# Substitutions in a minibinder against an antibiotic biosynthesis monooxygenase

The modelled binding surface on the target, an antibiotic biosynthesis monooxygenase from a Betaproteobacteria bacterium, ran from a helical patch across a loop to the edge of a β-sheet. The binder was an 80-residue design with two helices.

Target sequence: MIIFSLSVVVPKSRRGDLLHTVGALLGPTRVVPGCTGCRLYTDYENLNAFTLVEEWTSQAALDQHLASDAYKTLVGAIELSAEPPRVQFDTVAERAGLEVFAAARR

Starting binder sequence: MSEEEELEEIKRLLWERYAELKRVKYSLKRFVRENPGMDPELRKEFERILDILIDLMFFFISRYFEVSRRLDEEERRERR

Structure prediction before any mutation:
Amino acid sequence: MIIFSLSVVVPKSRRGDLLHTVGALLGPTRVVPGCTGCRLYTDYENLNAFTLVEEWTSQAALDQHLASDAYKTLVGAIELSAEPPRVQFDTVAERAGLEVFAAARR
Amino acid sequence: MSEEEELEEIKRLLWERYAELKRVKYSLKRFVRENPGMDPELRKEFERILDILIDLMFFFISRYFEVSRRLDEEERRERR
Repeated sequence: MIIFSLSVVVPKSRRGDLLHTVGALLGPTRVVPGCTGCRLYTDYENLNAFTLVEEWTSQAALDQHLASDAYKTLVGAIELSAEPPRVQFDTVAERAGLEVFAAARR
Repeated sequence: MSEEEELEEIKRLLWERYAELKRVKYSLKRFVRENPGMDPELRKEFERILDILIDLMFFFISRYFEVSRRLDEEERRERR
């Protein structure tokens, strides 16, 4: 499983543009084959900072998505950024749930 | 200099060129907007320059994504 993350910090005056640009991507992305999640977050301590997080079953599925029209939307979001964007790709080796809390108490 | 350090430096360079081009693009757009009576032929040339700037910005940001992918691959290889 691959996690793609894009973080941008936009000027206060451009927050609406960012929400419109990236918001329009969320629904279509969720239905792309291989996508298991797509969410846009704001930073509680900086309302001008936004992070798009996408979860993909494989690198091939993510690569196909990034080769599509979605790339234009991502580039548009980066154009609104006042700072270098954080672009990150993580391969998930393990995923665990609430059982970790029980193990830690031992 | 390690390959990871070299890629980080290349990544910074790509963003810096992109940001410079973005500033030039917005400056030129503002100039065209503030001079609606300029010679139509001159305005056509400025609009052509704006198209070129957009293409260059696209090339630089595309390389920024590619370098970011390589850095993530290098980091994953080191953690395995």

All structures and binding effects were computed estimates, and confirming them would take experiments. Each candidate carried substitutions in the binder and was compared with the incumbent, the best design up to that point.

## The two binder helices

K22Y, in helix 1, was predicted to leave the binder less able to bind the target. Neither the starting design nor this candidate could be placed on the target with confidence, so contacts offered no explanation. The starting design remained the incumbent.

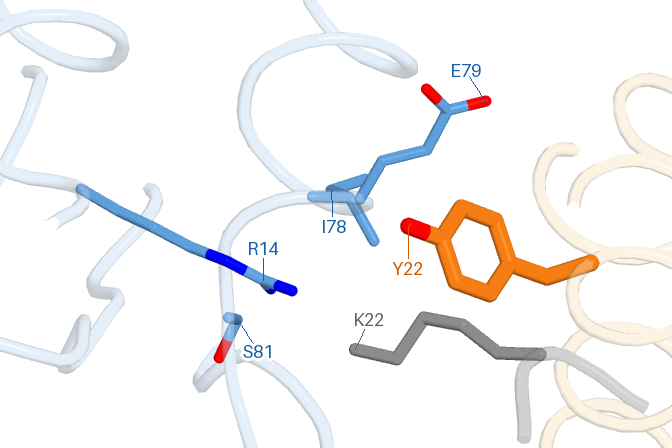
K22Y near target R14, I78, E79 and S81, with the old side chain in gray, the new one in orange and target residues in blue. Here and below, any dashes link polar atoms that lie close in one sampled model; the text goes by what most predictions agree on, which may be fewer bonds.

F58T, in helix 2, was expected to strengthen the complex and was carried forward. The design now had a credible docked position, although T58 made no consistent contact with the target. The phenylalanine ring may have obstructed docking.

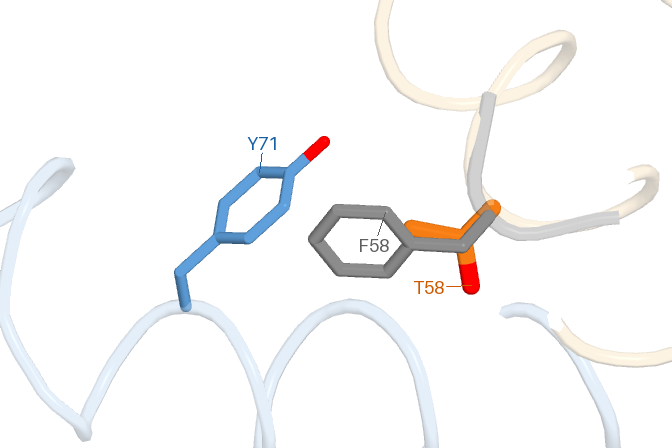
F58T beside target Y71.

## The loop and the strand edge

W15M+F65Y was computed to be highly detrimental to binding and was discarded. Binder W15, in helix 1, had rested on the target loop at E83, P84 and P85, while binder F65, in helix 2, lay against target F4, Y71, I78 and V87. The candidate had no reliable placement. Losing a broad ring over the prolines or burying a hydroxyl among nonpolar groups could each have been responsible.

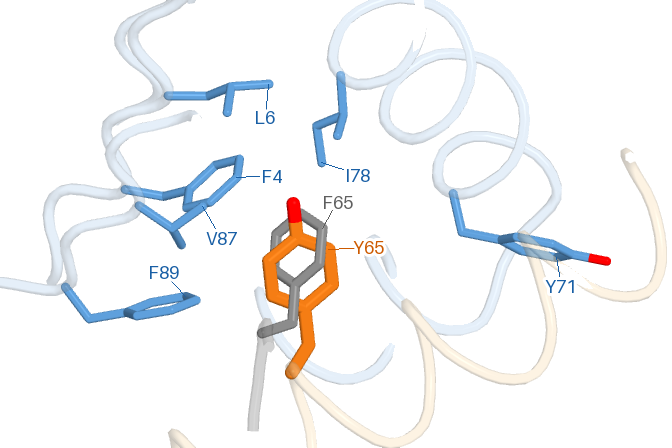
F65Y among target F4, L6, Y71, I78, V87 and F89.

Y18F+D72S was predicted to improve binding and became the incumbent. In helix 1, F18 kept the tyrosine's contact with target I78 and added target E79. In helix 2, S72 preserved the aspartate's hydrogen bond to the target F89 backbone but no longer touched target Q88. Binder T58 gained contact with target Y71, while hydrogen bonds from binder S62 to target Y71 and from binder R76 to the target F89 backbone disappeared. Shedding a hydroxyl or a charge may have eased burial, but the two effects were not separated.

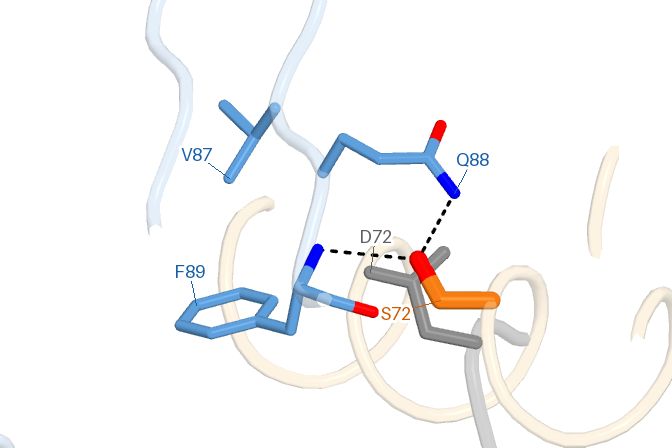
D72S beside target V87, Q88 and F89.

K22L was expected to weaken the complex severely and was rejected. Binder K22 had lain against target E79 and hydrogen-bonded to the backbone of target E79 and S81, where a helix gives way to the loop. Leucine cannot donate such bonds from its side chain, which probably explained why the docking became uncertain.

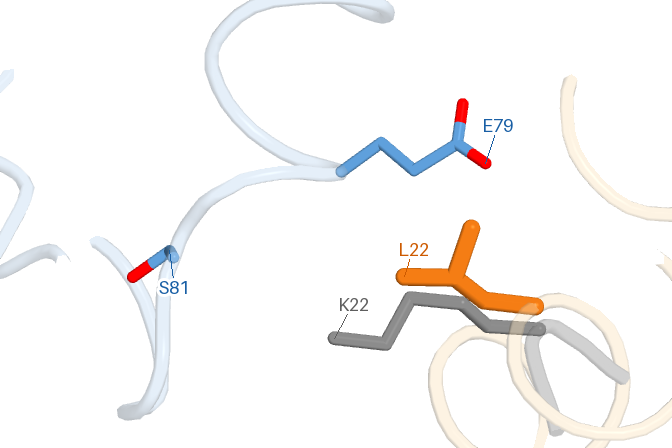
K22L near target E79 and S81, with the variant laid onto the earlier design's pose.

W15R+R76N was modelled as highly detrimental and was not kept. Binder W15 had covered target E83, P84 and P85, whereas R76, in helix 2, only grazed target T91. No dependable complex emerged. The tryptophan was the likelier loss, since flat aromatic rings pack well on prolines, but it was never replaced alone.

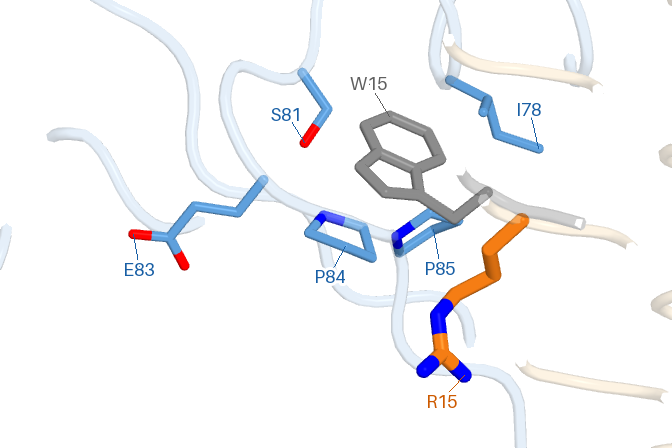
W15R near target I78, S81, E83, P84 and P85.

## The helical patch and its margins

I61M was predicted to leave the binder far better able to bind, and it was adopted. In helix 2, M61 retained the isoleucine's contacts with target V75 and I78 and also reached target P85, while binder F65 gained target L66. The longer, unbranched side chain apparently filled the nonpolar space between the target's helix and loop more completely.

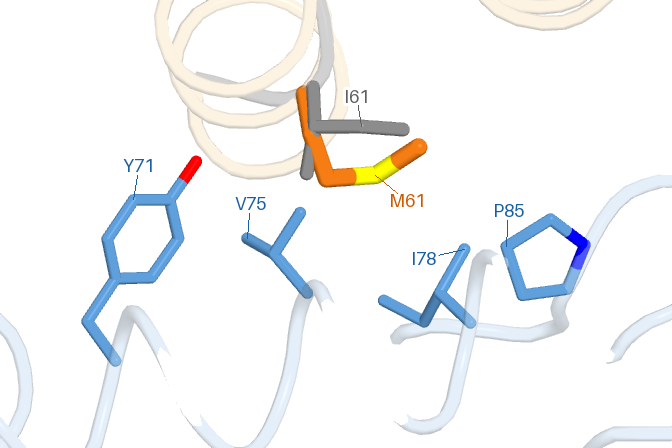
I61M among target Y71, V75, I78 and P85.

K22R+Y26W, both in helix 1, was expected to strengthen the complex and became the incumbent. Like the lysine, R22 lay against target E79 and hydrogen-bonded to the backbone of target E79 and S81. Like the tyrosine, W26 both touched and hydrogen-bonded to target E79. The unchanged contacts did not explain the gain or assign it to either substitution.

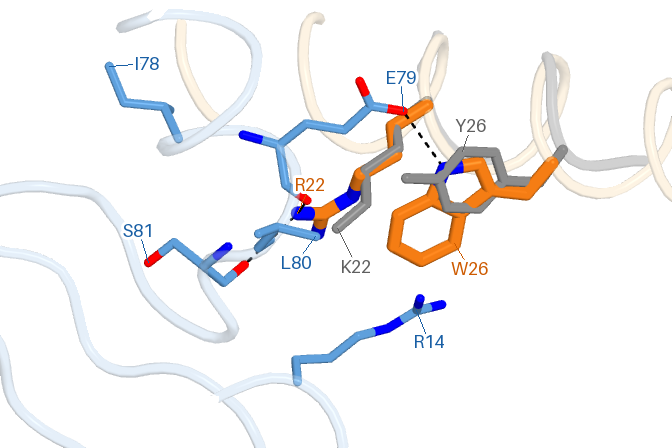
K22R+Y26W near target R14, I78, E79, L80 and S81.

S68A, in helix 2, was computed to be neutral, so the incumbent stood. Alanine sat against target V87 just as serine had, suggesting that the hydroxyl contributed little.

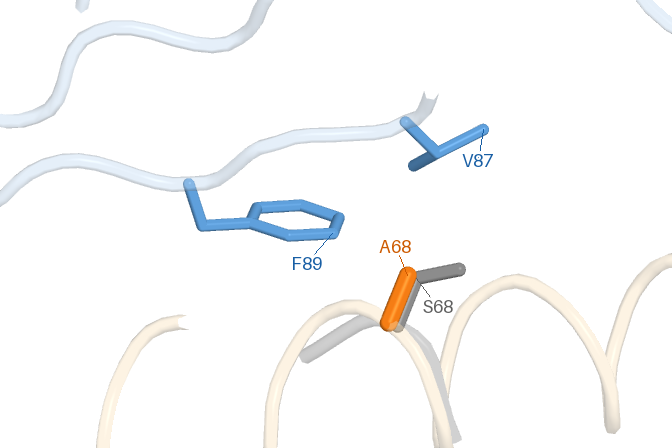
S68A beside target V87 and F89.

M61A+S68L was predicted to leave the binder much less able to bind and was discarded. Binder M61 had spanned target V75, I78 and P85, and binder S68 had adjoined target V87. The candidate could not be docked convincingly. Alanine probably left a cavity, and leucine may also have crowded a site that accepted small residues.

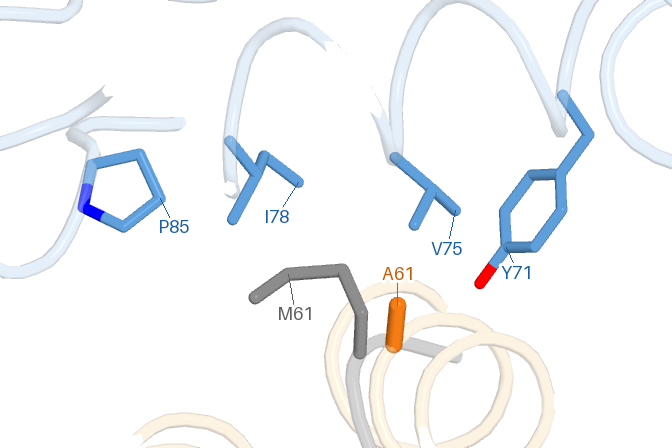
M61A among target Y71, V75, I78 and P85.

R22W was expected to weaken the complex greatly and was rejected. The binder shifted to a different pose, in which W22 lay on target Y71, L74 and V75 and hydrogen-bonded to the target L66 backbone. These contacts evidently did not make up for the arginine's arrangement at target E79 and S81. Together with K22Y and K22L, this pointed to a need for a long, positively charged hydrogen-bond donor.

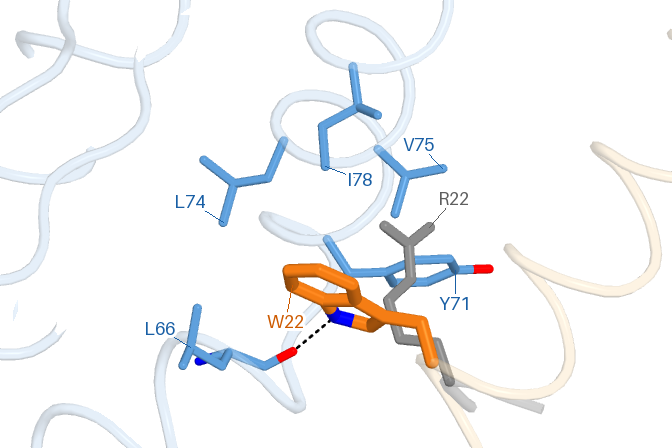
R22W near target L66, Y71, L74, V75 and I78, with the old binder laid onto the new pose.

S68A+R76A was modelled as neutral and was not retained. Binder A68 still met target V87, but A76 gave up the arginine's contact with target T91, and binder F65 lost target L66. Neither lost contact appeared essential.

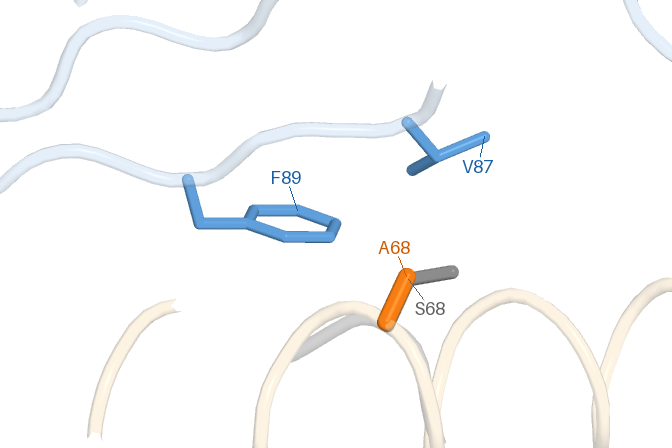
S68A next to target V87 and F89.

## Around target Y71 and E79

W26H+T58M was predicted to leave the binder about as able to bind, and the incumbent stayed. Binder H26 kept a hydrogen bond to target E79 but lost the tryptophan's packing. Binder M58 kept the threonine's contact and backbone hydrogen bond with target Y71, and extended to target K72 and V75. A loss and a gain may have cancelled, or both may have been minor.

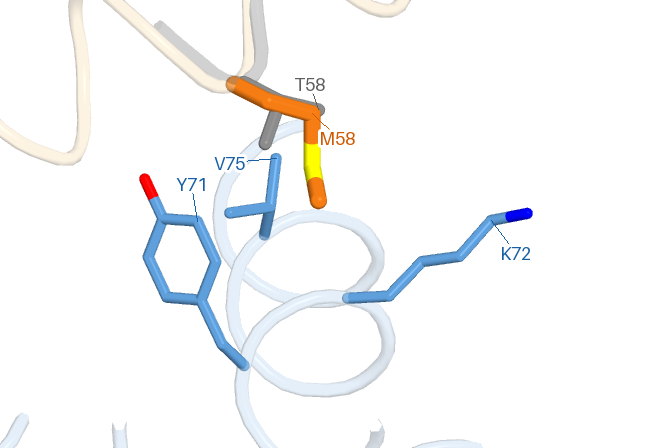
T58M beside target Y71, K72 and V75.

W26R+M57L was expected to leave the complex essentially unchanged and was not adopted. Binder R26 exchanged the tryptophan's contacts with target E79 for a hydrogen bond to that residue's backbone, and brought its positive charge close to target R14. In helix 2, L57 only brushed target V75 and E79, whereas methionine had rested against the latter. Both positions seemed tolerant, despite the possible repulsion.

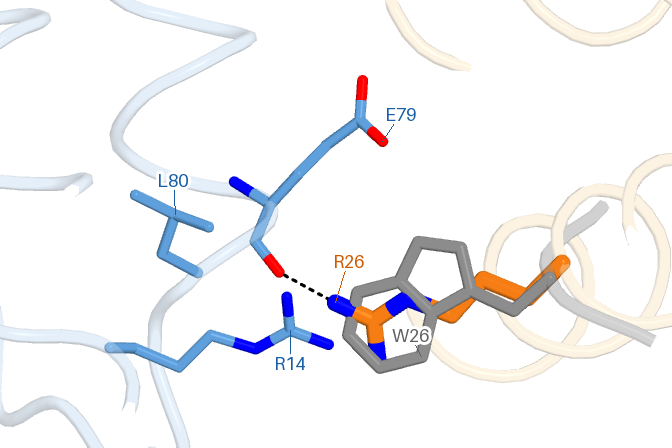
W26R near target R14, E79 and L80.

## The periphery and the interface edges

V32L+F46A was computed to be neutral and was not kept. Neither binder position, in helices 1 and 2 respectively, engaged the target consistently before or after substitution, which fitted the lack of effect.

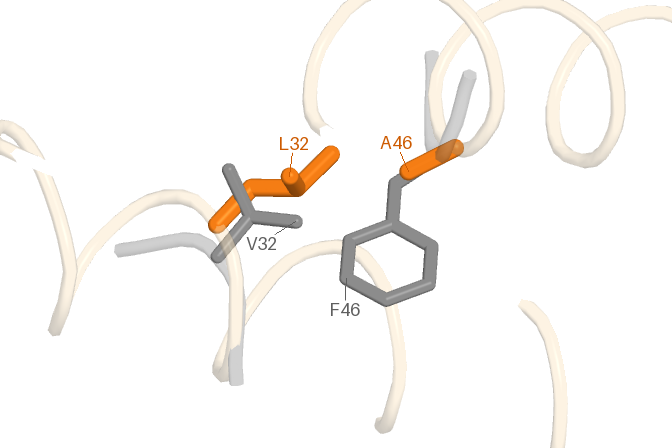
V32L+F46A, with no target residue close enough to be drawn.

Y64N, in helix 2, was predicted to leave the binder far less able to bind and was rejected. Binder Y64 had hydrogen-bonded to the target P85 backbone and packed against target P85 and V87, whereas N64 made only marginal contact with target V87. Asparagine can also donate hydrogen bonds, but it probably lacked the reach and ring surface needed here.

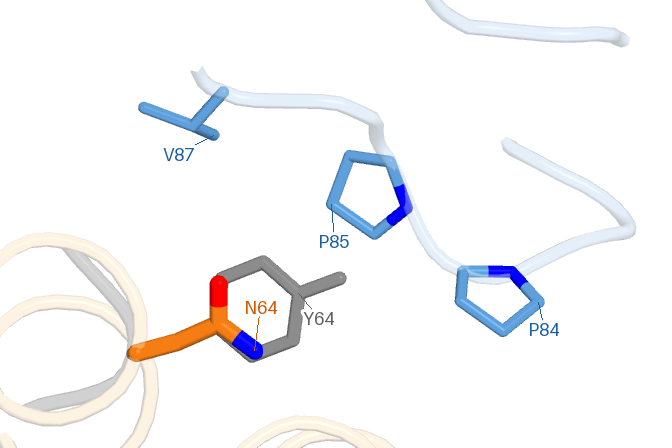
Y64N beside target P84, P85 and V87.

K25H+W26Y, both in helix 1, was expected to weaken the complex and was discarded. Binder K25 had formed a salt bridge with target E79, and binder W26 had packed against and hydrogen-bonded to the same residue. Neither replacement kept a stable target contact. Because Y26 had engaged target E79 in earlier designs, exchanging lysine for the shorter, mostly uncharged histidine was the likelier cause, though it was not tested alone.

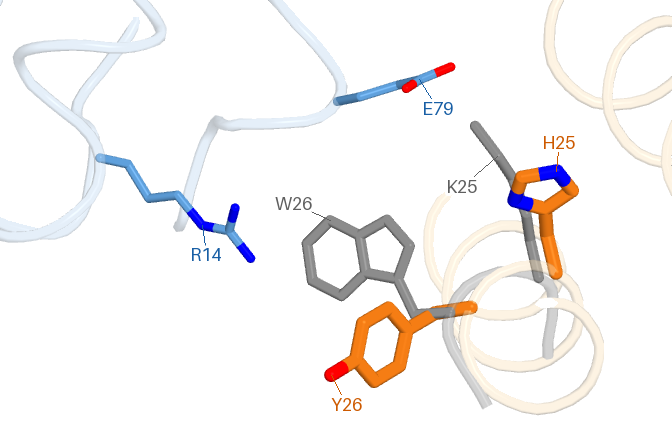
K25H+W26Y near target R14 and E79.

F18L+S72T was modelled as highly detrimental and was not kept. Binder F18 had covered target V75, I78 and E79, and binder S72 had sat against target F89 and hydrogen-bonded to its backbone. The candidate's placement was uncertain. Leucine may have covered too little of the helix, or threonine's branch may have crowded the strand edge.

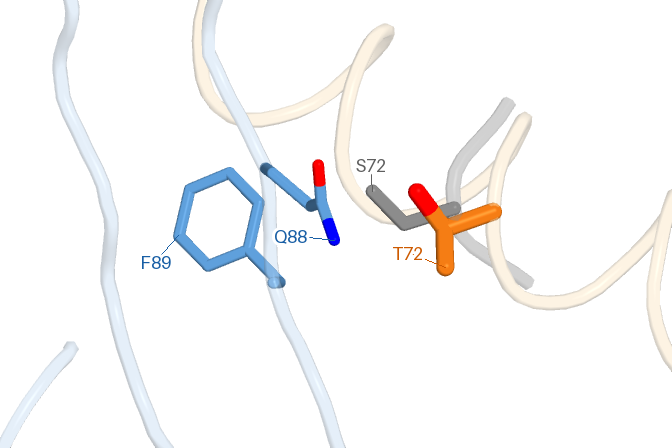
S72T beside target Q88 and F89.

E16A+S62T was predicted to leave binding much as it was, so the incumbent stood. Binder position 16, in helix 1, had no persistent target contact with either residue. In helix 2, T62 kept the serine's backbone hydrogen bond to target Y71 and added a side-chain one. This gain may have been offset as binder T58 lost its backbone bond to target Y71 and binder F65 lost target L66.

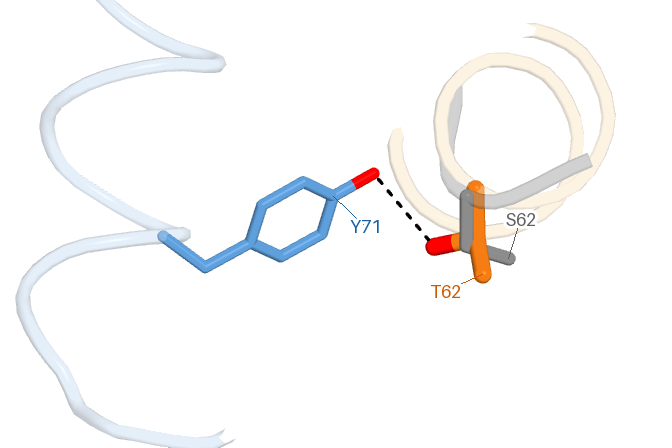
S62T beside target Y71.

## The resulting interface

The best design carried Y18F+K22R+Y26W+F58T+I61M+D72S. It had a confidently modelled interface and was predicted to bind far better than the starting design.

Final binder sequence: MSEEEELEEIKRLLWERFAELRRVKWSLKRFVRENPGMDPELRKEFERILDILIDLMTFFMSRYFEVSRRLSEEERRERR

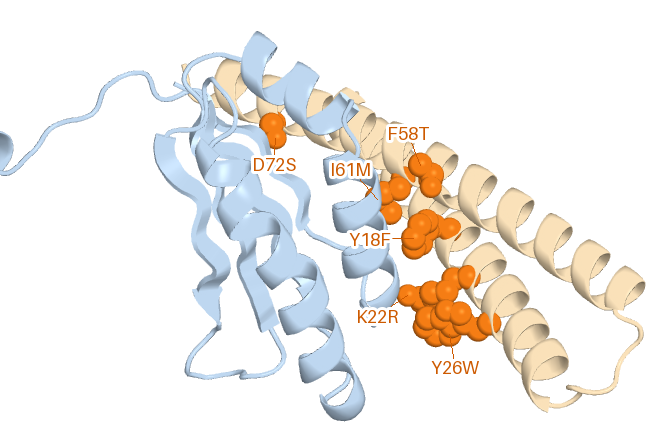
The whole final complex, with the target in pale blue, the binder in pale orange and side chains that differ from the start as orange spheres.

The predictions favored a nonpolar center, with binder M61 reaching across target V75, I78 and P85, and binder Y64 covering target P85 and V87 while hydrogen-bonding to the backbone. They also supported binder W15 on the proline loop, F18 on the helical patch and F65 against target F4, Y71, I78 and V87, although these three positions were changed only in paired substitutions.

At the rim, the predictions favored arginine or lysine at binder position 22 for the backbone of target E79 and S81, and probably lysine at 25 for the E79 side chain. Small residues suited the strand: serine or alanine at binder position 68 and serine at 72. Binder positions 16, 26, 32, 46, 57, 62 and 76 appeared more permissive, and 58 accepted threonine or methionine.

The changes to avoid were aromatic residues or leucine at binder position 22, phenylalanine at 58 and a short polar residue at 64. Paired substitutions also argued against shrinking 15, 18 or 61, adding a hydroxyl at 65, and placing leucine at 68 or threonine at 72.